# Designing a minibinder for TusA

The target is the sulfurtransferase TusA from Micrococcales.

Target sequence: MSALARTVDASGLRCPLPVIHLAKAARDVEDGTVITVLATDPAARHDVPAWARMRGHALVGETSSSVDDDGVETWTLSVRICATSPENDGGPAPRRGAGPPSGASIS

Starting binder sequence: SPMKDDVKDIFAIIKLPTGLDADKAKDMIKSLVKFVKKEDELTKDDVEDIRDDASKKIKGAGKTFKDAWEAN

Modelled complex:
Amino acid sequence: MSALARTVDASGLRCPLPVIHLAKAARDVEDGTVITVLATDPAARHDVPAWARMRGHALVGETSSSVDDDGVETWTLSVRICATSPENDGGPAPRRGAGPPSGASIS
Amino acid sequence: SPMKDDVKDIFAIIKLPTGLDADKAKDMIKSLVKFVKKEDELTKDDVEDIRDDASKKIKGAGKTFKDAWEAN
């Protein structure tokens, strides 16, 4: 089993299942893993990028599609899982300024 | 349950298809609950919350969808 690449076959699944399958897979993989989603529901073209943005993951590569002999279009979307997202581990992290915190008033 | 939270968050950001009729909406919700039950331990209340969240997002399908959802 590859820890750095994974495919989620959501073909034939309707919204929101492709993204639900993606979210489940994302919990089981290591930081930096690229998960590639296969989906036939056109909503995935919007929903996968929106999910990645919400979770702080990165959409990688170009969204592509292919059409089979029955005329069914399958979209391929790839997301790199970024486990360093602040939402993933609710620990306090400085959001602004990498320098030392200073309480000095600005005048 | 973590899958319940994922479902809730996902419904906040997804784009539902236009023309979603009651039968398709019912099948979608049924498939969603089945998948989440298989992948996670869910209480009866968790399943109800998932169905309620999905129903609210899908309510644009009108009366026929609502009747099909509540019948199940």
């Amino acid at each position: 089993m590859s820890a750095l690449a994974r495919t989620v076959d959501a073909s034939g699944l309707r919204c929101p299942l492709p993204v639900i399958h993606l979210a489940k897979a994302a919990r089981d993989v290591e930081d930096g893993t690229v998960i590639t989603v296969l989906a036939t529901d056109p909503a995935a073209r919007h929903d996968v990028p929106a999910w990645a943005r919400m979770r702080g993951h990165a959409l990688v590569g170009e969204t592509s599609s292919s059409v089979d002999d029955d005329g069914v279009e399958t979209w391929t979307l790839s997301v790199r899982i970024c486990a360093t997202s602040p939402e993933n581990d609710g620990g306090p992290a400085p959001r602004r300024g990498a320098g030392p915190p200073s309480g000095a008033s600005i005048s | 349950s973590p899958m319940k939270d994922d479902v809730k968050d996902i419904f906040a950001i997804i784009k539902l298809p236009t023309g979603l009729d009651a039968d398709k909406a019912k099948d979608m919700i049924k498939s969603l609950v089945k998948f989440v039950k298989k992948e996670d331990e869910l209480t009866k209340d968790d399943v109800e919350d998932i169905r309620d969240d999905a129903s609210k997002k899908i309510k644009g399908a009108g009366k026929t969808f609502k009747d099909a959802w509540e019948a199940n």

Every structure and outcome here is computed by a model, not measured in an assay.

## The contacts around target R14 and P16

Do the binder substitutions D5E and F11L, made together, damage binding to the target?

Prediction: They don't; modelled binding improves. Both sit in helix 1. Position 5 has no steady target contact with either side chain. Binder F11 rests against target P16, which the smaller leucine only grazes. Elsewhere, binder D27 gains a salt bridge with target R14, while binder L32 and E39 lose their packing against target I20 and K24, respectively. Neither substitution can be credited alone, and both are carried forward in the working design.

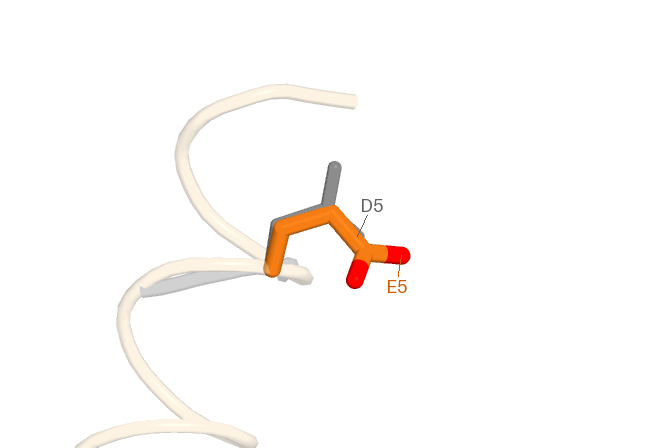
Binder D5E, with the old side chain gray and the new one orange; target residues, blue in other close-ups, are too distant to be drawn. Only one of the repeated predictions is pictured each time, with dashes for its possible hydrogen bonds; a bond that most other predictions lack is treated as absent in the text.

Does D27S, in binder helix 2, reduce affinity for the target?

Prediction: No, predicted affinity stays about the same. Serine replaces the salt bridge to target R14 with a hydrogen bond, which suggests that a neutral polar partner serves this arginine about as well as a charged one. The working design keeps D27.

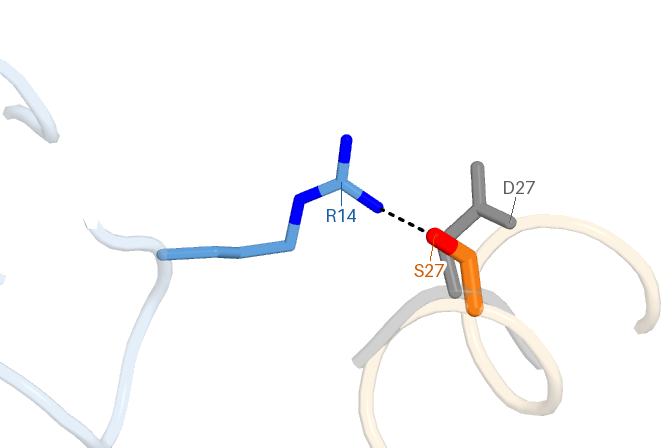
Binder D27S beside target R14.

## The charged patches at target D47, R27 and R55

How would you characterise the impact of binder I14Y and D27Y on the bound state?

Prediction: The modelled bound state is destabilised. In helix 1, Y14 keeps isoleucine's contacts with target C15, P16 and D47 and adds a hydrogen bond to D47, while the backbone of binder K15 loses its own bond to that residue. Binder Y27 still lies against target R14 but cannot form a salt bridge. Two bulky rings may be hard to accommodate, though their effects cannot be separated. Neither is kept.

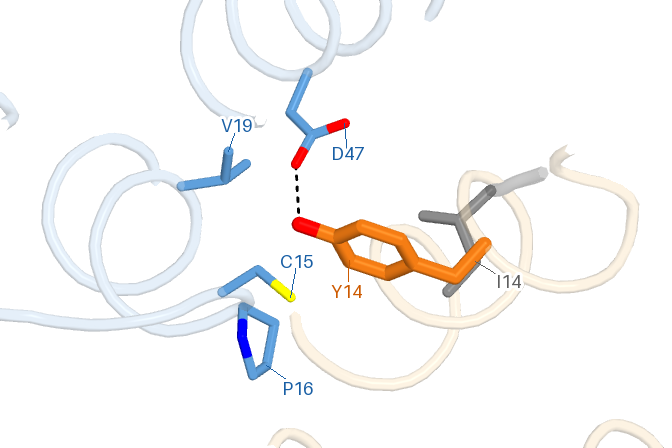
Binder I14Y with target C15, P16, V19 and D47, the old binder overlaid on the new pose.

Do D6K and D45K in the binder damage binding?

Prediction: They do; computed binding suffers greatly. Binder D6, in helix 1, touches target A23 and forms salt bridges with target R27 and R55. Lysine removes both bridges and puts a positive charge beside the two arginines. Binder position 45, in helix 3, has no steady target contact before or after, so the charge reversal at position 6 is the likelier cause, although it is not tested alone. The working design is unchanged.

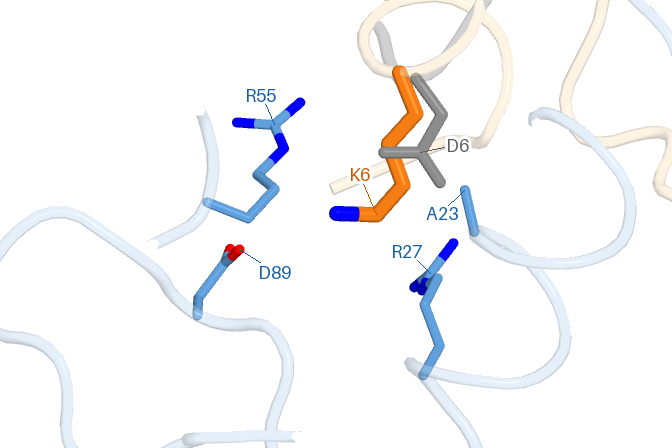
Binder D6K with target A23, R27, R55 and D89.

Does I14H reduce the binder's affinity for the target?

Prediction: No, expected affinity is much as before. Histidine stays against target C15 and D47, gives up target P16 and forms a hydrogen bond to D47. Meanwhile binder L11 settles against P16, and the backbone bond from binder K15 to D47 disappears. These gains and losses may roughly cancel. The working design keeps I14.

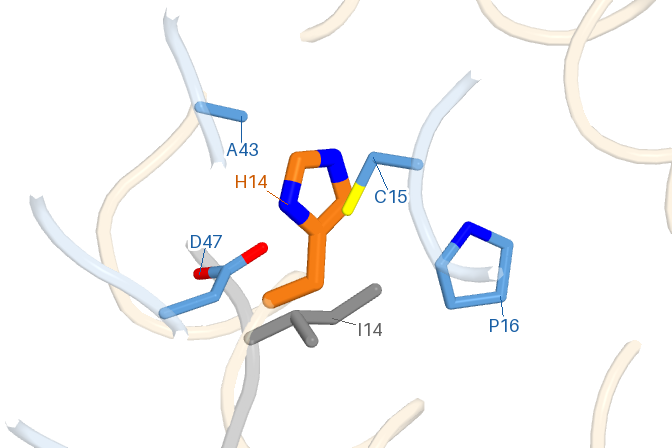
Binder I14H among target C15, P16, A43 and D47.

## The helix 2 face and the binder's C-terminus

What does binder F35T do to the bound state?

Prediction: It destabilises the modelled complex. F35, in helix 2, spreads its ring across target L17, I20 and H21, whereas the small, polar threonine reaches only L17. The backbone bond from binder K15 to target D47 is also lost. Poorer coverage of this largely nonpolar patch is a plausible cause, and F35 stays.

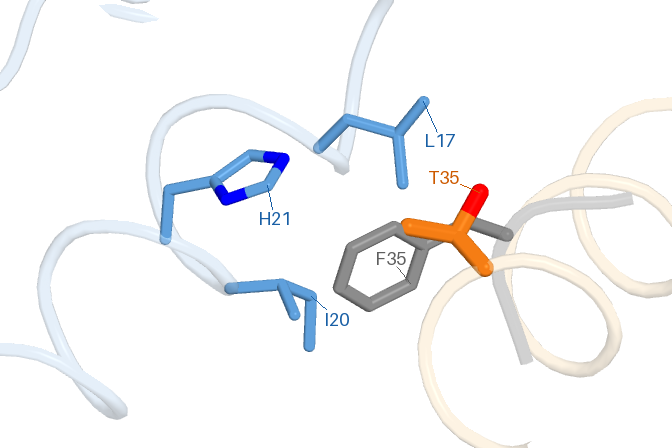
Binder F35T facing target L17, I20 and H21.

Does N72Q, at the binder's C-terminus, damage binding?

Prediction: It doesn't; predicted binding is essentially stable. Neither amide side chain makes a lasting contact with the target, so an extra methylene in this loop position presumably has little to act on. The substitution is not carried forward.

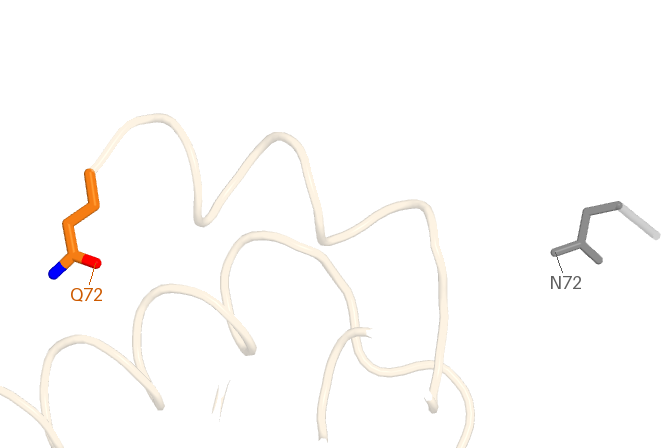
Binder N72Q, with the old binder overlaid on the new pose and no target residue near enough to draw.

Do K15Y and F35I together reduce the binder's affinity?

Prediction: Yes, predicted affinity falls sharply. In the working design, binder K15 in helix 1 lies against target H46 and bonds through its backbone to target D47, while binder F35 covers target L17, I20 and H21. The new design cannot be placed reliably on the target, so its contacts cannot explain the drop or assign it to either substitution. Both are discarded.

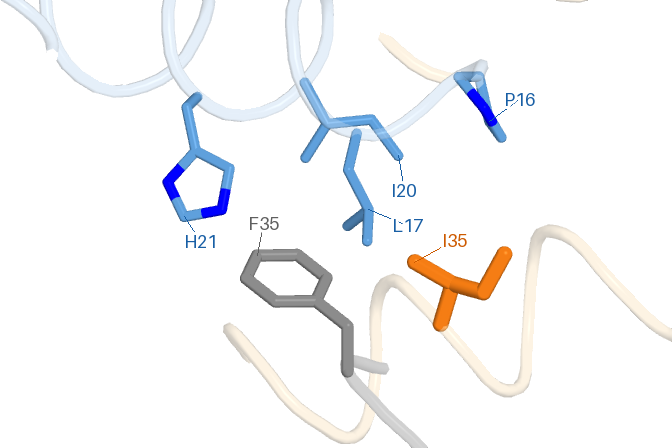
Binder F35I with target P16, L17, I20 and H21.

How would you characterise the impact of binder F35Y on the bound state?

Prediction: The computed bound state is about as stable as before. Tyrosine preserves the contacts with target L17, I20 and H21, and binder E41 gains a salt bridge with target R27. The shared six-membered ring probably does the packing, with the hydroxyl tolerated but adding little. The working design retains F35.

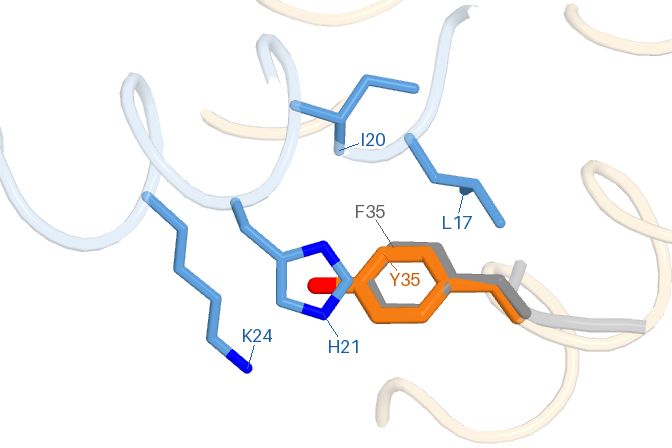
Binder F35Y beside target L17, I20, H21 and K24.

## The surface around target C15

Does P17R, in binder helix 1, damage binding to the target?

Prediction: It doesn't; modelled binding improves greatly. In the working design, P17 has no steady target contact, whereas arginine reaches target C15, A43 and D47. Its long side chain seems to cover surface that proline cannot, and its positive charge may suit the acidic D47, although no salt bridge is seen.

Other helix 1 contacts shift too. Binder I10 gains target P16 and loses W51, binder I13 gains target V19 and D47, and binder V7 leaves target I20. The benefit belongs to this single substitution, but may arise partly from that repacking. P17R joins D5E and F11L in the working design.

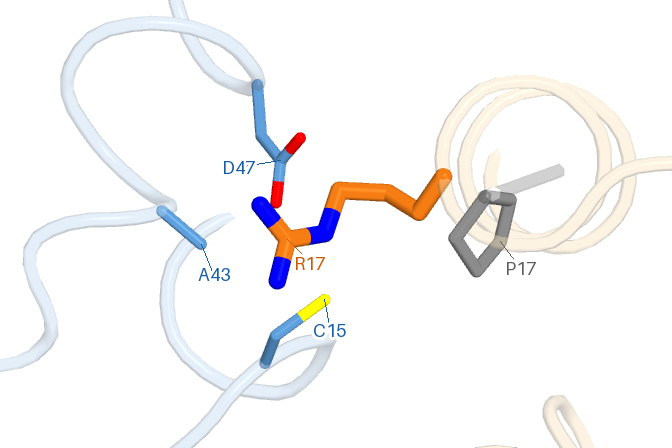
Binder P17R with target C15, A43 and D47, the old binder overlaid on the new pose.

Does S31D, in binder helix 2, reduce affinity?

Prediction: No, it leaves predicted affinity about where it is. Serine only brushes target P16 and L17, while aspartate forms a salt bridge with target R14. As at binder position 27, pairing a charge with this arginine seems to matter little, perhaps because water competes for both partners. The working design keeps S31.

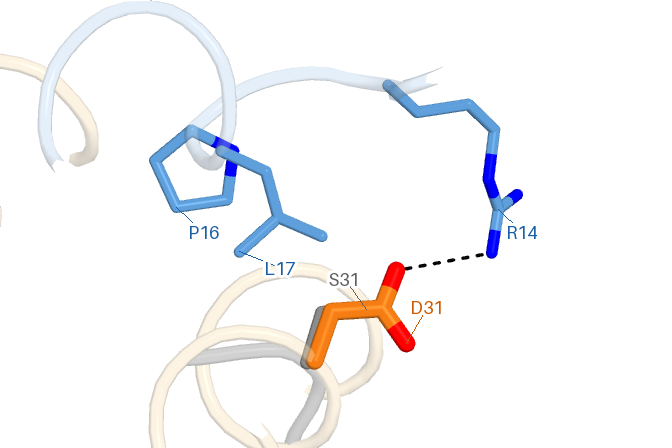
Binder S31D near target R14, P16 and L17.

## The packing along helices 1 and 2

How do binder D9E and L32M together affect the bound state?

Prediction: The modelled bound state is destabilised. In helix 1, E9 keeps aspartate's contact with target M54 and its salt bridge with target R55. In helix 2, M32 keeps leucine's contact with target I20 and adds target P16. Nearby packing rearranges: some contacts appear, but binder I10, I13 and M28 lose target P16, V19 and C15, respectively. The longer side chains may disturb their neighbours' fit, but neither can be blamed alone. Neither is adopted.

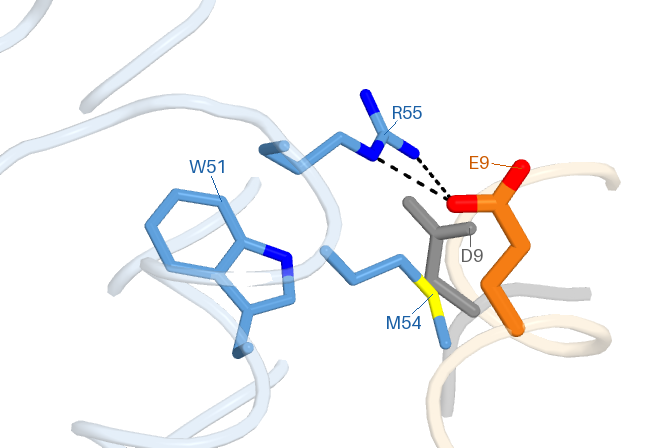
Binder D9E with target W51, M54 and R55.

Does M28V, in binder helix 2, damage binding?

Prediction: It does; computed binding suffers. Both side chains touch target C15 and P16, and the only contact lost is between binder I13 and target V19. Short, branched valine may fit this target loop less snugly than flexible methionine, and it is generally less favorable in a helix. M28 stays.

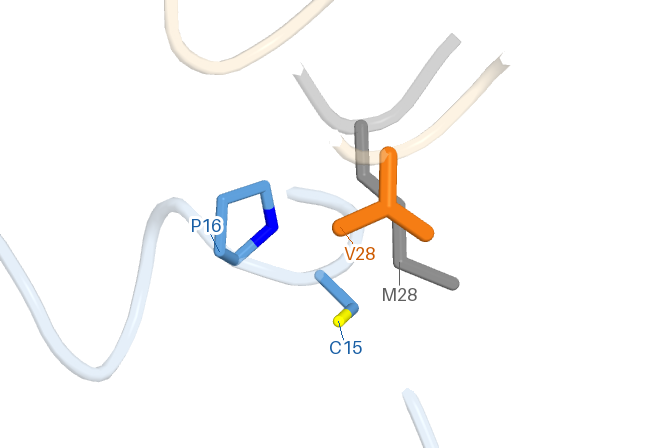
Binder M28V beside target C15 and P16.

Does F35L reduce the binder's affinity for the target?

Prediction: Yes, it reduces predicted affinity. Leucine still reaches target L17, I20 and H21, so the contact partners alone do not explain the result. Being hydrophobic is apparently not enough here, and a broad, flat ring may cover the patch better. The substitution is set aside.

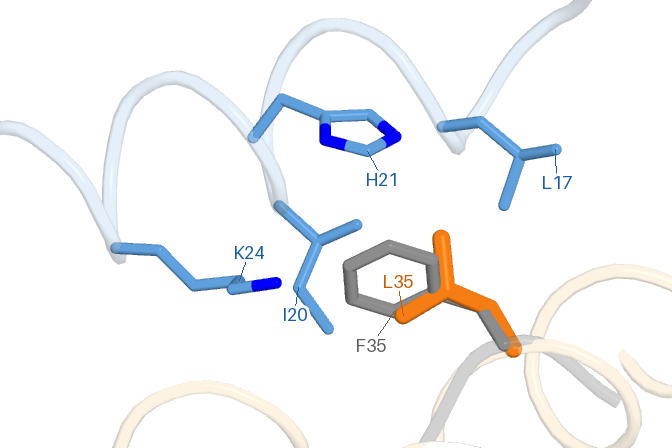
Binder F35L facing target L17, I20, H21 and K24.

What is the impact of binder M3D and M28W on the bound state?

Prediction: The computed complex is strongly destabilised. In helix 1, M3 only skims target K24 and R27. Its replacement, D3, forms a salt bridge with R27, while binder D6 loses its bridge to that arginine and binder P2 shifts from it to target I20 and K24. Binder W28 keeps target C15 but loses P16. The new acid may compete with D6, the bulky tryptophan may fit poorly, or both. The working design takes neither.

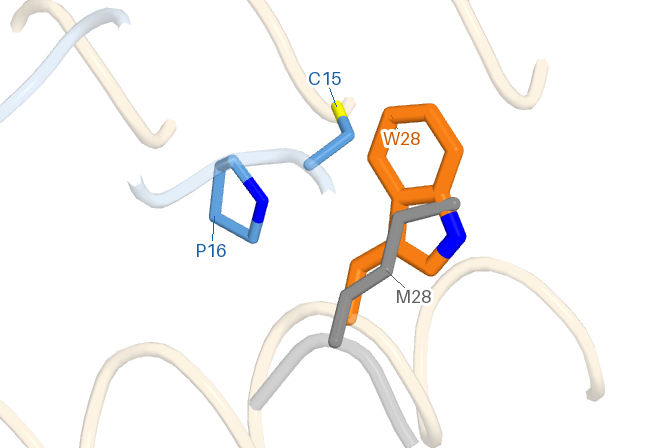
Binder M28W with target C15 and P16.

Does A12F, in binder helix 1, damage binding?

Prediction: It does; binding is expected to weaken. Alanine scarcely reaches target M54, whereas phenylalanine packs against it. An aromatic ring beside methionine is often favorable and no contact is lost elsewhere, so the contacts leave this result unexplained. A12 stays.

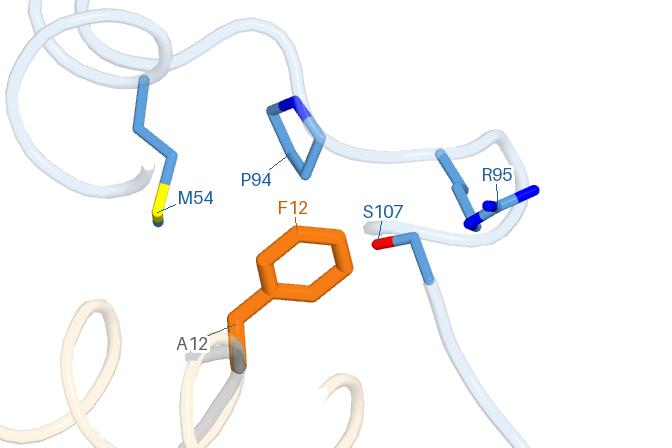
Binder A12F with target M54, P94, R95 and S107, the old binder overlaid on the new pose.

Does F35H reduce the binder's affinity?

Prediction: Yes, modelled affinity drops. Histidine retains the contacts with target L17, I20 and H21, but binder D6 loses its salt bridge with target R55. Although aromatic, histidine is smaller and more polar than phenylalanine or tyrosine, and probably suits this patch less well. The working design keeps F35.

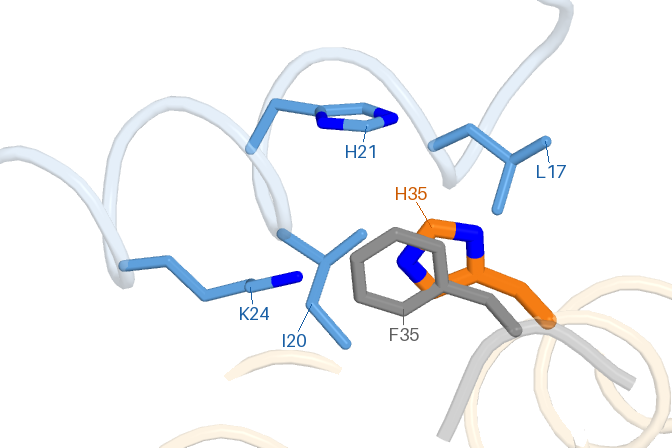
Binder F35H beside target L17, I20, H21 and K24.

## The whole interface

The best design carries D5E, F11L and P17R. It is predicted to bind far better than the starting binder, and its interface is modelled with confidence.

Final binder sequence: SPMKEDVKDILAIIKLRTGLDADKAKDMIKSLVKFVKKEDELTKDDVEDIRDDASKKIKGAGKTFKDAWEAN

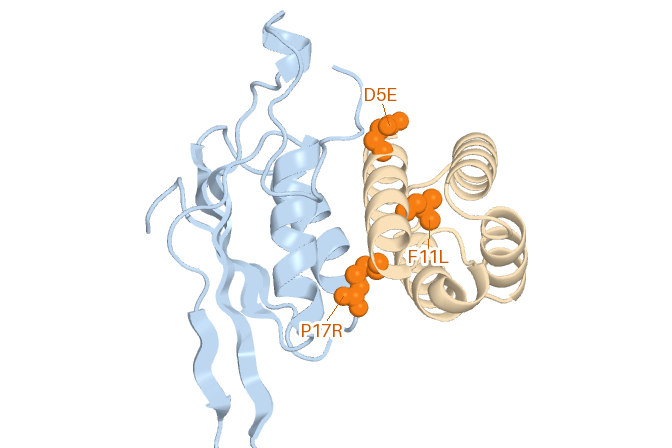
The whole final complex, with the target pale blue, the binder pale orange and the side chains changed by D5E, F11L and P17R shown as orange spheres.

The predictions favor a hydrophobic centre in which binder I10, I13, I14, M28 and L32 cover target C15, P16, V19, I20, W51 and M54. Methionine is preferred to valine at binder position 28, while position 14 tolerates histidine. Position 35 does best with phenylalanine or tyrosine across target L17, I20 and H21. The clearest single gain comes from arginine at binder position 17, reaching target C15, A43 and D47.

Around this centre, the models place acidic binder residues against the target's basic ones: D6 with R27 and R55, D9 with R55, E39 with K24, and E41 with R27. A salt bridge to target R14 appears optional.

The predictions argue against smaller side chains at binder position 35, phenylalanine at 12 and, probably, a positive charge at 6. The pairs I14Y with D27Y, K15Y with F35I, D9E with L32M, and M3D with M28W are also disfavored, though the share of each substitution is unknown.